# Interface edits in a minibinder against a redoxin domain protein

A tryptophan on a loop, next to an arginine, was the most distinctive residue of the site addressed on this target, a redoxin domain protein from Pseudomonadota. An 87-residue helical minibinder was edited against it, each mutant being made from the best design so far, called the reference. All structures, and all verdicts on whether binding rose, fell or held, came from computation rather than measurement.

Target sequence: MIRKFAPILCLGLLATTVHAAEDIDTAALFSASLTGLDAQPVAMERFRGRPLIVNFWARWCAPCREEIPELIRLRDAQGADGIEVIGVALESQVEGVRVFATANDMRYPVVLAAKQGIPLMKALGNAAGGVPYTVYIGRDGKAVGSKLGIVRADDLAAATKVLLK

Starting binder: MLVEKYRDIVRKAADKIAKLFDENGISSKEDLSEYLSKPDGGEIIESIYELFEEIADRDVDDAMILAEALFGPDSYEKIYEFVKELQ

Folding the sequences together gives this model.
């Protein structure tokens, strides 16, 4: 038995250990339908296949606002096959988020999670449900890391290296 | 100051959260901390974030000030005391 099902596994039983029960559950993200800034549904499955930086945030979150310029810089440096950044707002008011995203020049996809936001973050490894929370997802749809709290240039540089392998 | 400026919004949110405290047996900050860390224990967090969003629709800077007052180190104690003081 080369793997352990810690309590986080809840119950997997026996099996092998890629630490599946300890892995971040990205299926919850890709199966979700969230709300775009045009108020239309966005099937999150559309983002599968690229390396992703998924950033959970809110307008009322001061440290979330501090990391936006670095996320923009990273996204602007990417080509069509490079890393995509997705901002997931913990909010339900499309107009307020749209105005804010425009005013802050957020040049990457932004969606609203509304009541899905906290369950999504918990499924993605954020038991506390706090923001900012960032998840790094590889081309194969599996999480390669996450961070609760502000991401800085060093964090993003390290994540880029892993995501683009 | 922000509690007085947004008195009706804040009291409504605090009353909703206090009912959730009662329904979930939350009588201490430790009880709240345990509740908030559970996979399915997000309703109180959602109610707090809804309060922040409602204020942000009026003034984003005020929402940020309230969020910083309630979150950070010892957030569970701050949230618990915030709700209790409004009862």
């Amino acid at each position: 038995m080369i793997r352990k099902f810690a309590p986080i596994l809840c119950l997997g039983l026996l099996a092998t250990t890629v630490h599946a029960a300890e892995d971040i559950d990205t299926a919850a993200l890709f199966s979700a339908s969230l709300t775009g800034l045009d108020a239309q549904p966005v099937a999150m499955e559309r983002f599968r296949g690229r390396p992703l930086i998924v950033n959970f945030w809110a307008r009322w979150c001061a440290p979330c606002r501090e990391e936006i310029p670095e996320l923009i810089r990273l996204r602007d440096a990417q080509g069509a096959d490079g890393i995509e950044v997705i901002g997931v707002a913990l909010e339900s008011q499309v107009e307020g988020v749209r105005v804010f995203a425009t005013a802050n020049d957020m040049r990457y996809p932004v969606v609203l999670a509304a009541k899905q936001g906290i369950p999504l973050m918990k499924a993605l490894g954020n038991a506390a449900g706090g923001v900012p929370y960032t998840v790094y997802i590889g081309r194969d749809g599996k999480a390669v890391g996450s961070k609760l709290g502000i991401v800085r240039a060093d964090d993003l540089a390290a994540a880029t290296k892993v995501l683009l392998k | 100051m922000l509690v007085e400026k947004y008195r009706d919004i804040v009291r409504k949110a605090a009353d909703k959260i206090a009912k959730l405290f009662d329904e979930n047996g939350i009588s201490s900050k430790e009880d709240l901390s345990e509740y908030l860390s559970k996979p399915d224990g997000g309703e109180i967090i959602e109610s707090i974030y809804e309060l922040f969003e409602e204020i942000a629709d009026r003034d984003v800077d005020d929402a940020m000030i309230l969020a910083e007052a309630l979150f950070g180190p010892d957030s569970y104690e701050k949230i618990y005391e915030f709700v209790k003081e409004l009862q």

In the starting model, binder helices 3 and 4 gathered around the target's Trp60, while helix 2 and the following loop made backbone hydrogen bonds to its Lys122.

## I45R+D61Q

Binder Ile45, in helix 3, rested on target Ile118, and Asp61, in helix 4, grazed target Arg65. The modelled interface deteriorated. Arg45 kept the Ile118 contact and reached target Ala128 and Gly129, hydrogen-bonding to the Ala128 backbone, while Gln61 stayed peripheral. Binder Pro39 also gained a backbone bond to target Lys122. These added contacts did not explain the loss.

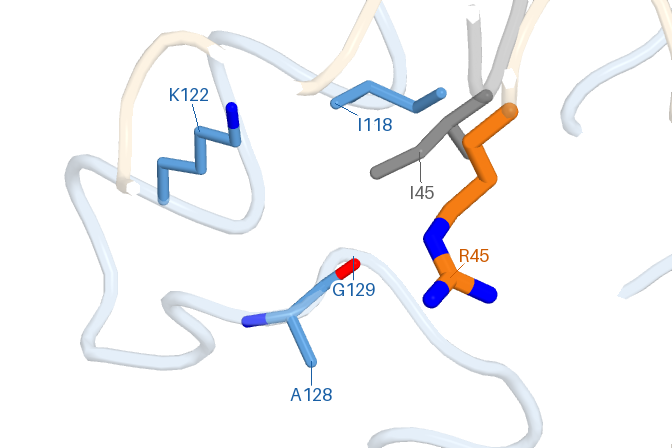
I45R, with the old side chain gray, the new one orange, and target Ile118, Lys122, Ala128 and Gly129 blue. Each close-up shows one of several predicted models, with close polar atoms joined by dashes; only those that persist from model to model count as bonds in the text.

## Y49R+E68Y

Binder Tyr49, in helix 3, lay against target Trp60 and Ile118 and hydrogen-bonded to the Gly129 backbone; Glu68, in helix 4, hardly reached target Ala62. The predicted loss was large, and the mutant could not be placed reliably. A charged group may be a poor substitute for a ring between nonpolar side chains, although neither edit was isolated.

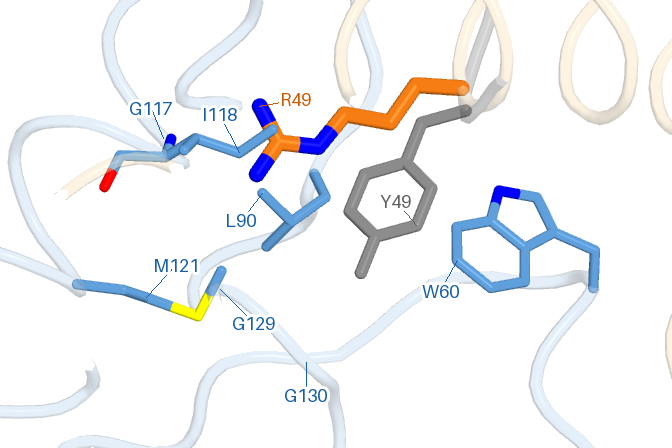
Y49R laid onto the earlier pose, near target Trp60, Leu90, Ile118 and Gly129.

## E50Q+E68Q

In helix 3, binder Glu50 formed a salt bridge with target Lys115, whereas Glu68 sat at the margin by target Ala62. Predicted binding was essentially unchanged. Each glutamine only brushed its target neighbor, suggesting that the salt bridge contributed little, as is common for ion pairs exposed to water. The starting design remained the reference.

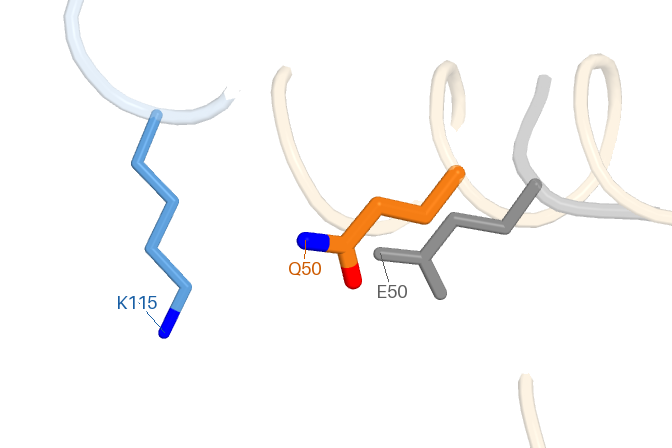
E50Q beside target Lys115.

## E53D+V60A

Binder Glu53, in helix 3, hydrogen-bonded to target Ser92 and the Ser92 and Gln93 backbones, despite lying against the like-charged Glu91. Binder Val60, in helix 4, leaned on target Arg59. The pair was computed to be unfavorable. Ala60 still met Arg59, but Asp53, perhaps too short, held Ser92 without reaching Gln93. The pose shifted, adding contacts elsewhere but breaking the salt bridges to target Arg59 and Lys115.

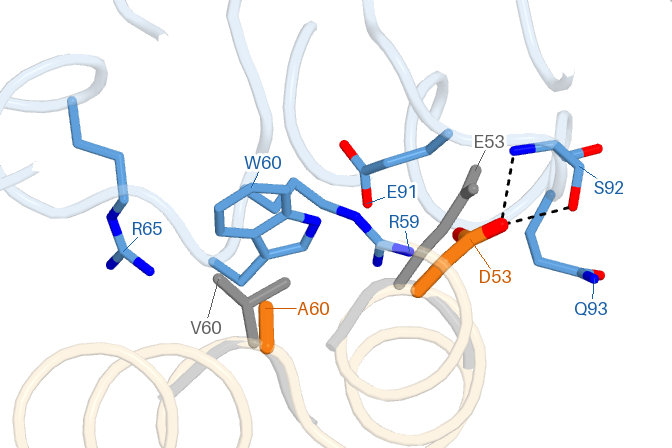
E53D+V60A near target Arg59, Glu91, Ser92 and Gln93, with the old binder laid onto the new pose.

## E46S+E53M

Binder Glu46, in helix 3, skimmed target Lys115 and Ile118, while Glu53 bonded to the target's Ser92 loop. The modelled interface deteriorated sharply. Met53 lay against target Glu91 and Ser92 without hydrogen bonds, Ser46 grazed only Ile118, and binder Glu50 lost its salt bridge. A nonpolar side chain probably left the loop's polar groups unsatisfied, though E46S may have contributed.

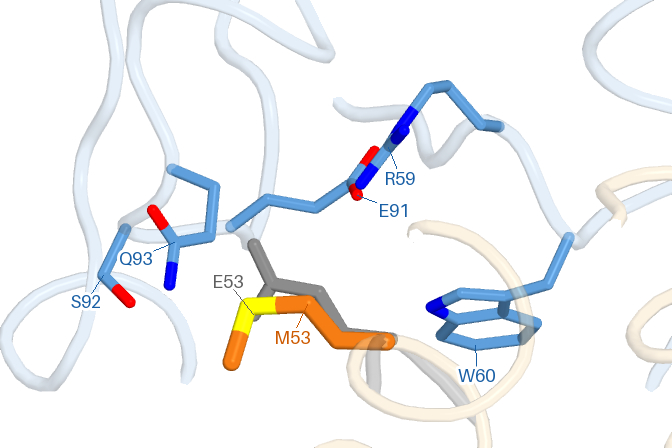
E53M near target Glu91, Ser92 and Gln93, with the old binder laid onto the new pose.

## Y49R+A67R

Binder Tyr49 and, in helix 4, Ala67 both touched target Trp60, with the tyrosine also reaching Ile118 and Gly129. A large predicted loss followed. Arg49 contacted target Leu90 and Ile118 and bonded to the Leu90 backbone, but gave up Trp60 and Gly129; Arg67 stayed against Trp60. Added charge plausibly suited this largely nonpolar patch poorly.

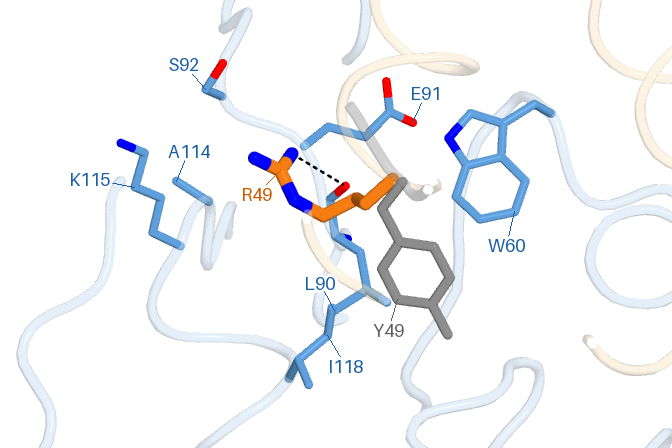
Y49R near target Trp60, Leu90 and Ile118, with the old binder laid onto the new pose.

## E53Q+E68W

Binder Glu53 engaged the target's Ser92 loop beside Glu91, and Glu68 scarcely met target Ala62. This mutant was computed to be unfavorable. Gln53 preserved the hydrogen bonds and removed the like-charge pairing, so its contacts offered no explanation. Trp68 found no stable partner and binder Ala67 lost target Trp60, hinting that the bulky neighbor disturbed helix 4 packing.

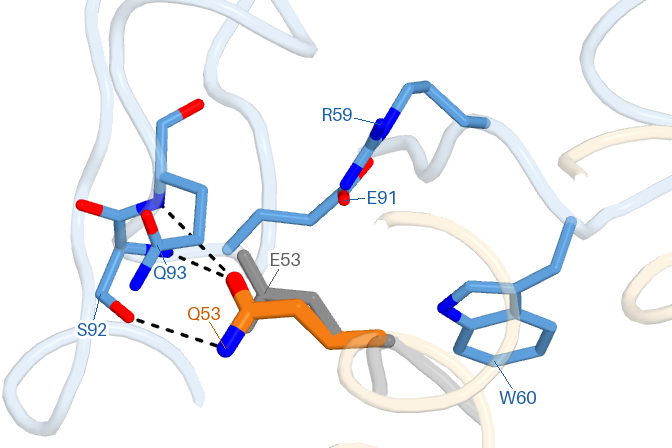
E53Q beside target Glu91, Ser92 and Gln93.

## Y49L+M64W

Binder Tyr49 spanned target Trp60, Ile118 and Gly129, and Met64, in helix 4, covered target Trp60, Ala62 and Arg65. The modelled interface fared about the same, and the edits were not kept. In a shifted pose, Leu49 touched only Trp60, while Trp64 spread over target Trp60, Cys61, Ala62 and Pro63. Binder Lys38, Ile45 and Glu50 lost their contacts. The broader ring at position 64 may have offset these losses.

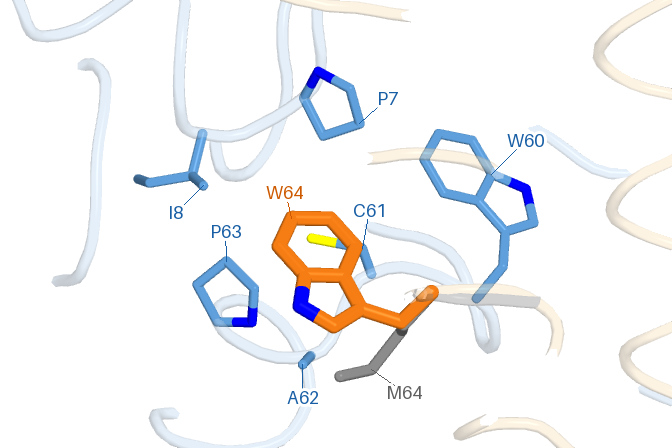
M64W near target Trp60, Cys61, Ala62 and Pro63, with the old binder laid onto the new pose.

## E53Y+M64R

Binder Glu53 held the target's Ser92 loop, and Met64 lay across target Trp60, Ala62 and Arg65. The combination was computed to be strongly unfavorable. The binder adopted a different pose, with Tyr53 against target Trp60, Leu90 and Ile118 and bonded to the Gly129 backbone, much as Tyr49 had been. Arg64 retained only Trp60. Lost loop bonds and a positive charge introduced near target Arg65 were both plausible causes.

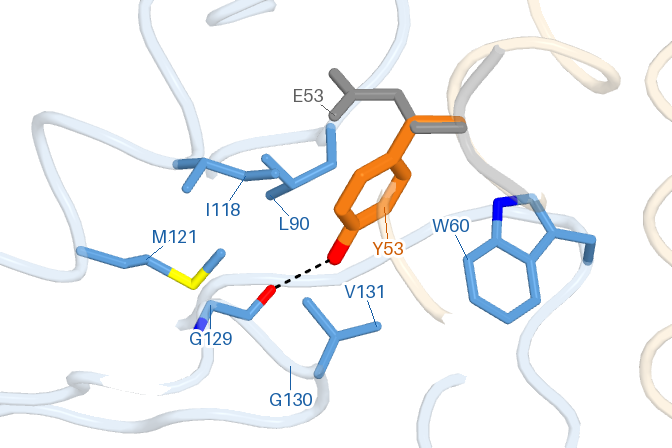
E53Y near target Trp60, Leu90, Ile118 and Gly129, with the old binder laid onto the new pose.

## V60Q+A63I

In binder helix 4, Val60 touched target Arg59 and Ala63 sat against target Trp60. The result was a large predicted loss, with no dependable model of the complex. Branched isoleucine may not have fitted where a methyl group met the tryptophan, but its effect could not be separated from that of V60Q.

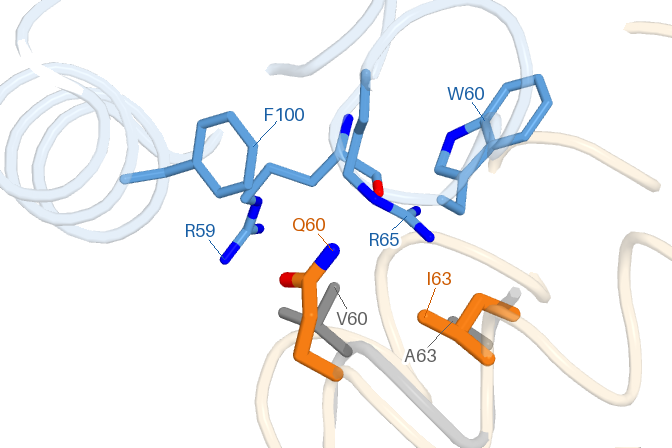
V60Q+A63I with target Arg59, Trp60, Arg65 and Phe100.

## L36I+D57N

Binder Leu36, in helix 2, bonded through its backbone to target Lys122, and Asp57, in helix 3, formed a salt bridge with target Arg59. The modelled interface improved, and this mutant became the reference. Ile36 kept the backbone bond and added packing against target Ala128, while Asn57 held Arg59 by a neutral hydrogen bond. The added nonpolar contact may have helped, though either edit could have been responsible.

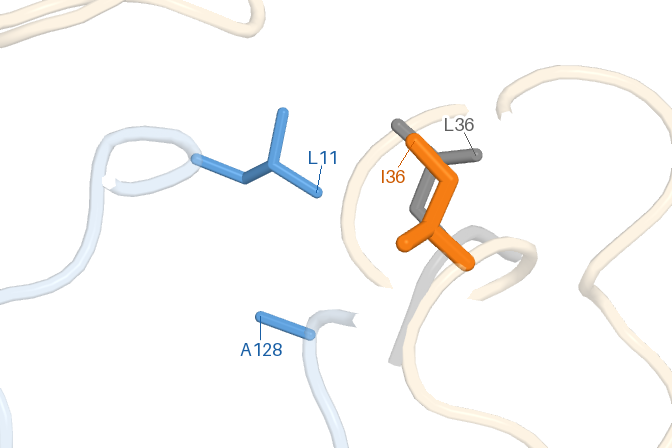
L36I near target Leu11 and Ala128, with the old binder laid onto the new pose.

## F52L+F71L

Binder Phe52, in helix 3, pressed on target Trp60, whereas Phe71, in helix 4, had no lasting target contact. The pair brought a predicted gain and was carried forward with L36I+D57N. Both leucines contacted Trp60. The smaller side chains may together have fitted around the indole ring better than the phenyl rings could.

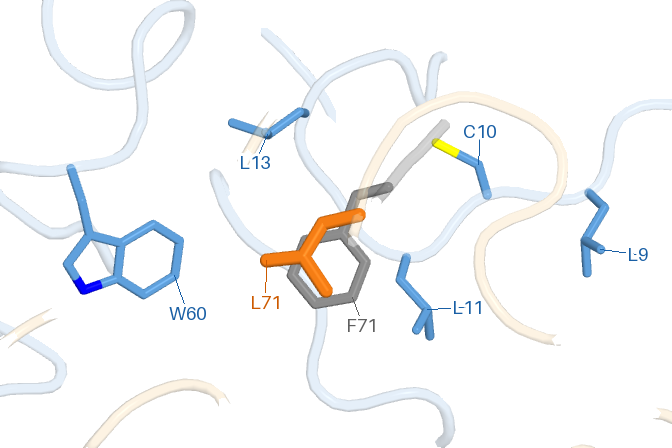
F71L with target Trp60, Leu9, Cys10, Leu11 and Leu13.

## S37H+A63L

Binder Ser37, in helix 2, lightly touched target Lys122 and Ala127, and Ala63 now only grazed target Trp60. Predicted binding fell steeply, and no trustworthy pose emerged. As with A63I, crowding beside Trp60 was a reasonable inference, but histidine at position 37 may also have been too large.

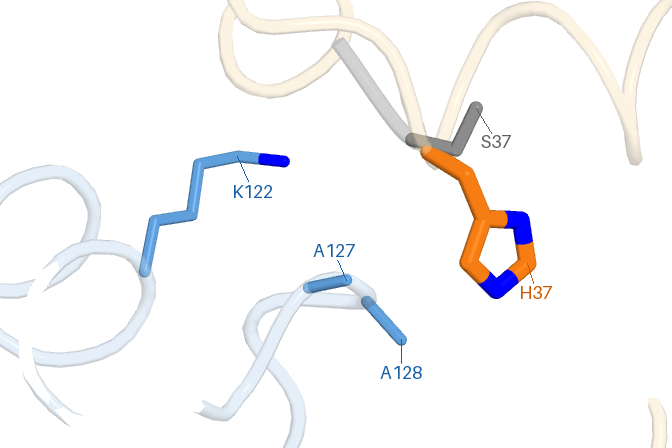
S37H beside target Lys122, Ala127 and Ala128.

## E53R+M64Y

Binder Glu53 still bonded to target Ser92 and Gln93, and Met64 still covered target Trp60, Ala62 and Arg65. The edits were computed to be highly unfavorable, leaving the binder's placement uncertain. Although arginine would complement the charge of target Glu91, its side chain cannot accept hydrogen bonds from backbone amides, which may have mattered more. The share of M64Y was unresolved.

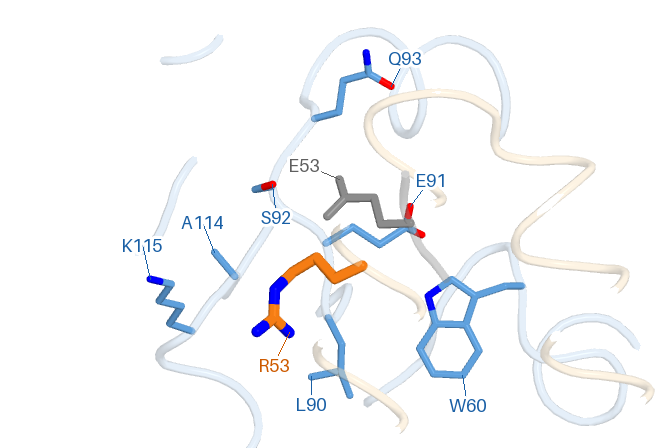
E53R with target Trp60, Glu91, Ser92 and Gln93.

## S37W+L52I

Binder Ser37 bordered target Lys122 and Ala127, and Leu52 rested on target Trp60. The modelled interface deteriorated markedly. Trp37 lay against Ala127 and Ile52 kept Trp60, but binder Val60 lost target Arg59. These modest changes did not account for so large a loss; bulk at position 37 or β-branching within helix 3 may have strained the fit.

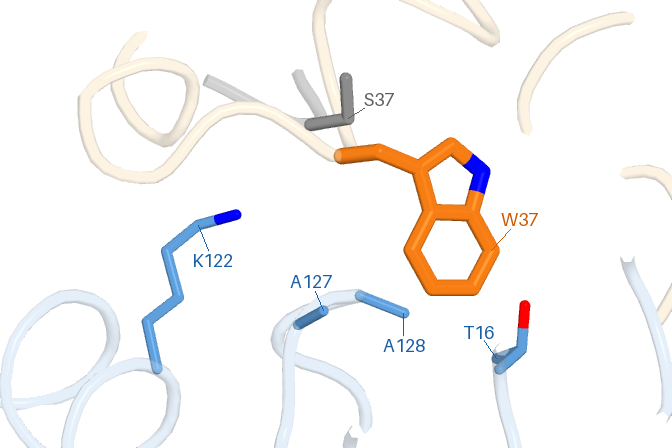
S37W with target Thr16, Lys122, Ala127 and Ala128.

## Final design: L36I+F52L+D57N+F71L

The best design overall showed a large predicted gain over the start, and its interface was modelled with confidence.

Final binder: MLVEKYRDIVRKAADKIAKLFDENGISSKEDLSEYISKPDGGEIIESIYELLEEIANRDVDDAMILAEALLGPDSYEKIYEFVKELQ

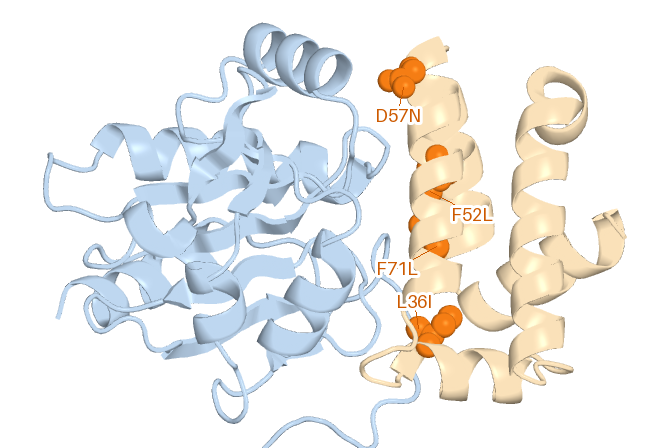
The final complex, with the target pale blue, the binder pale orange and the side chains changed by L36I+F52L+D57N+F71L as orange spheres.

## What the target wanted from a binder

The predictions favored a nonpolar enclosure of target Trp60, built from binder Tyr49, Leu52, Met64, Ala67 and Leu71. Tyr49 also reached target Leu90, Ile118 and the Gly129 backbone, although leucine there was tolerated alongside Trp64. At binder position 53 they favored glutamate, long enough to accept hydrogen bonds from target Ser92 and Gln93, despite the neighboring Glu91. At the rim, they favored Ile36 against target Ala128 together with Asn57 against target Arg59, and retained the nonpolar Ile45 and Val60. The charge on binder Glu50 appeared dispensable.

The predictions argued against arginine at binder positions 45, 49, 64 or 67, larger side chains at 37 or 63, and every replacement tried for Glu53. Because edits always came in pairs, each of these preferences remained an inference.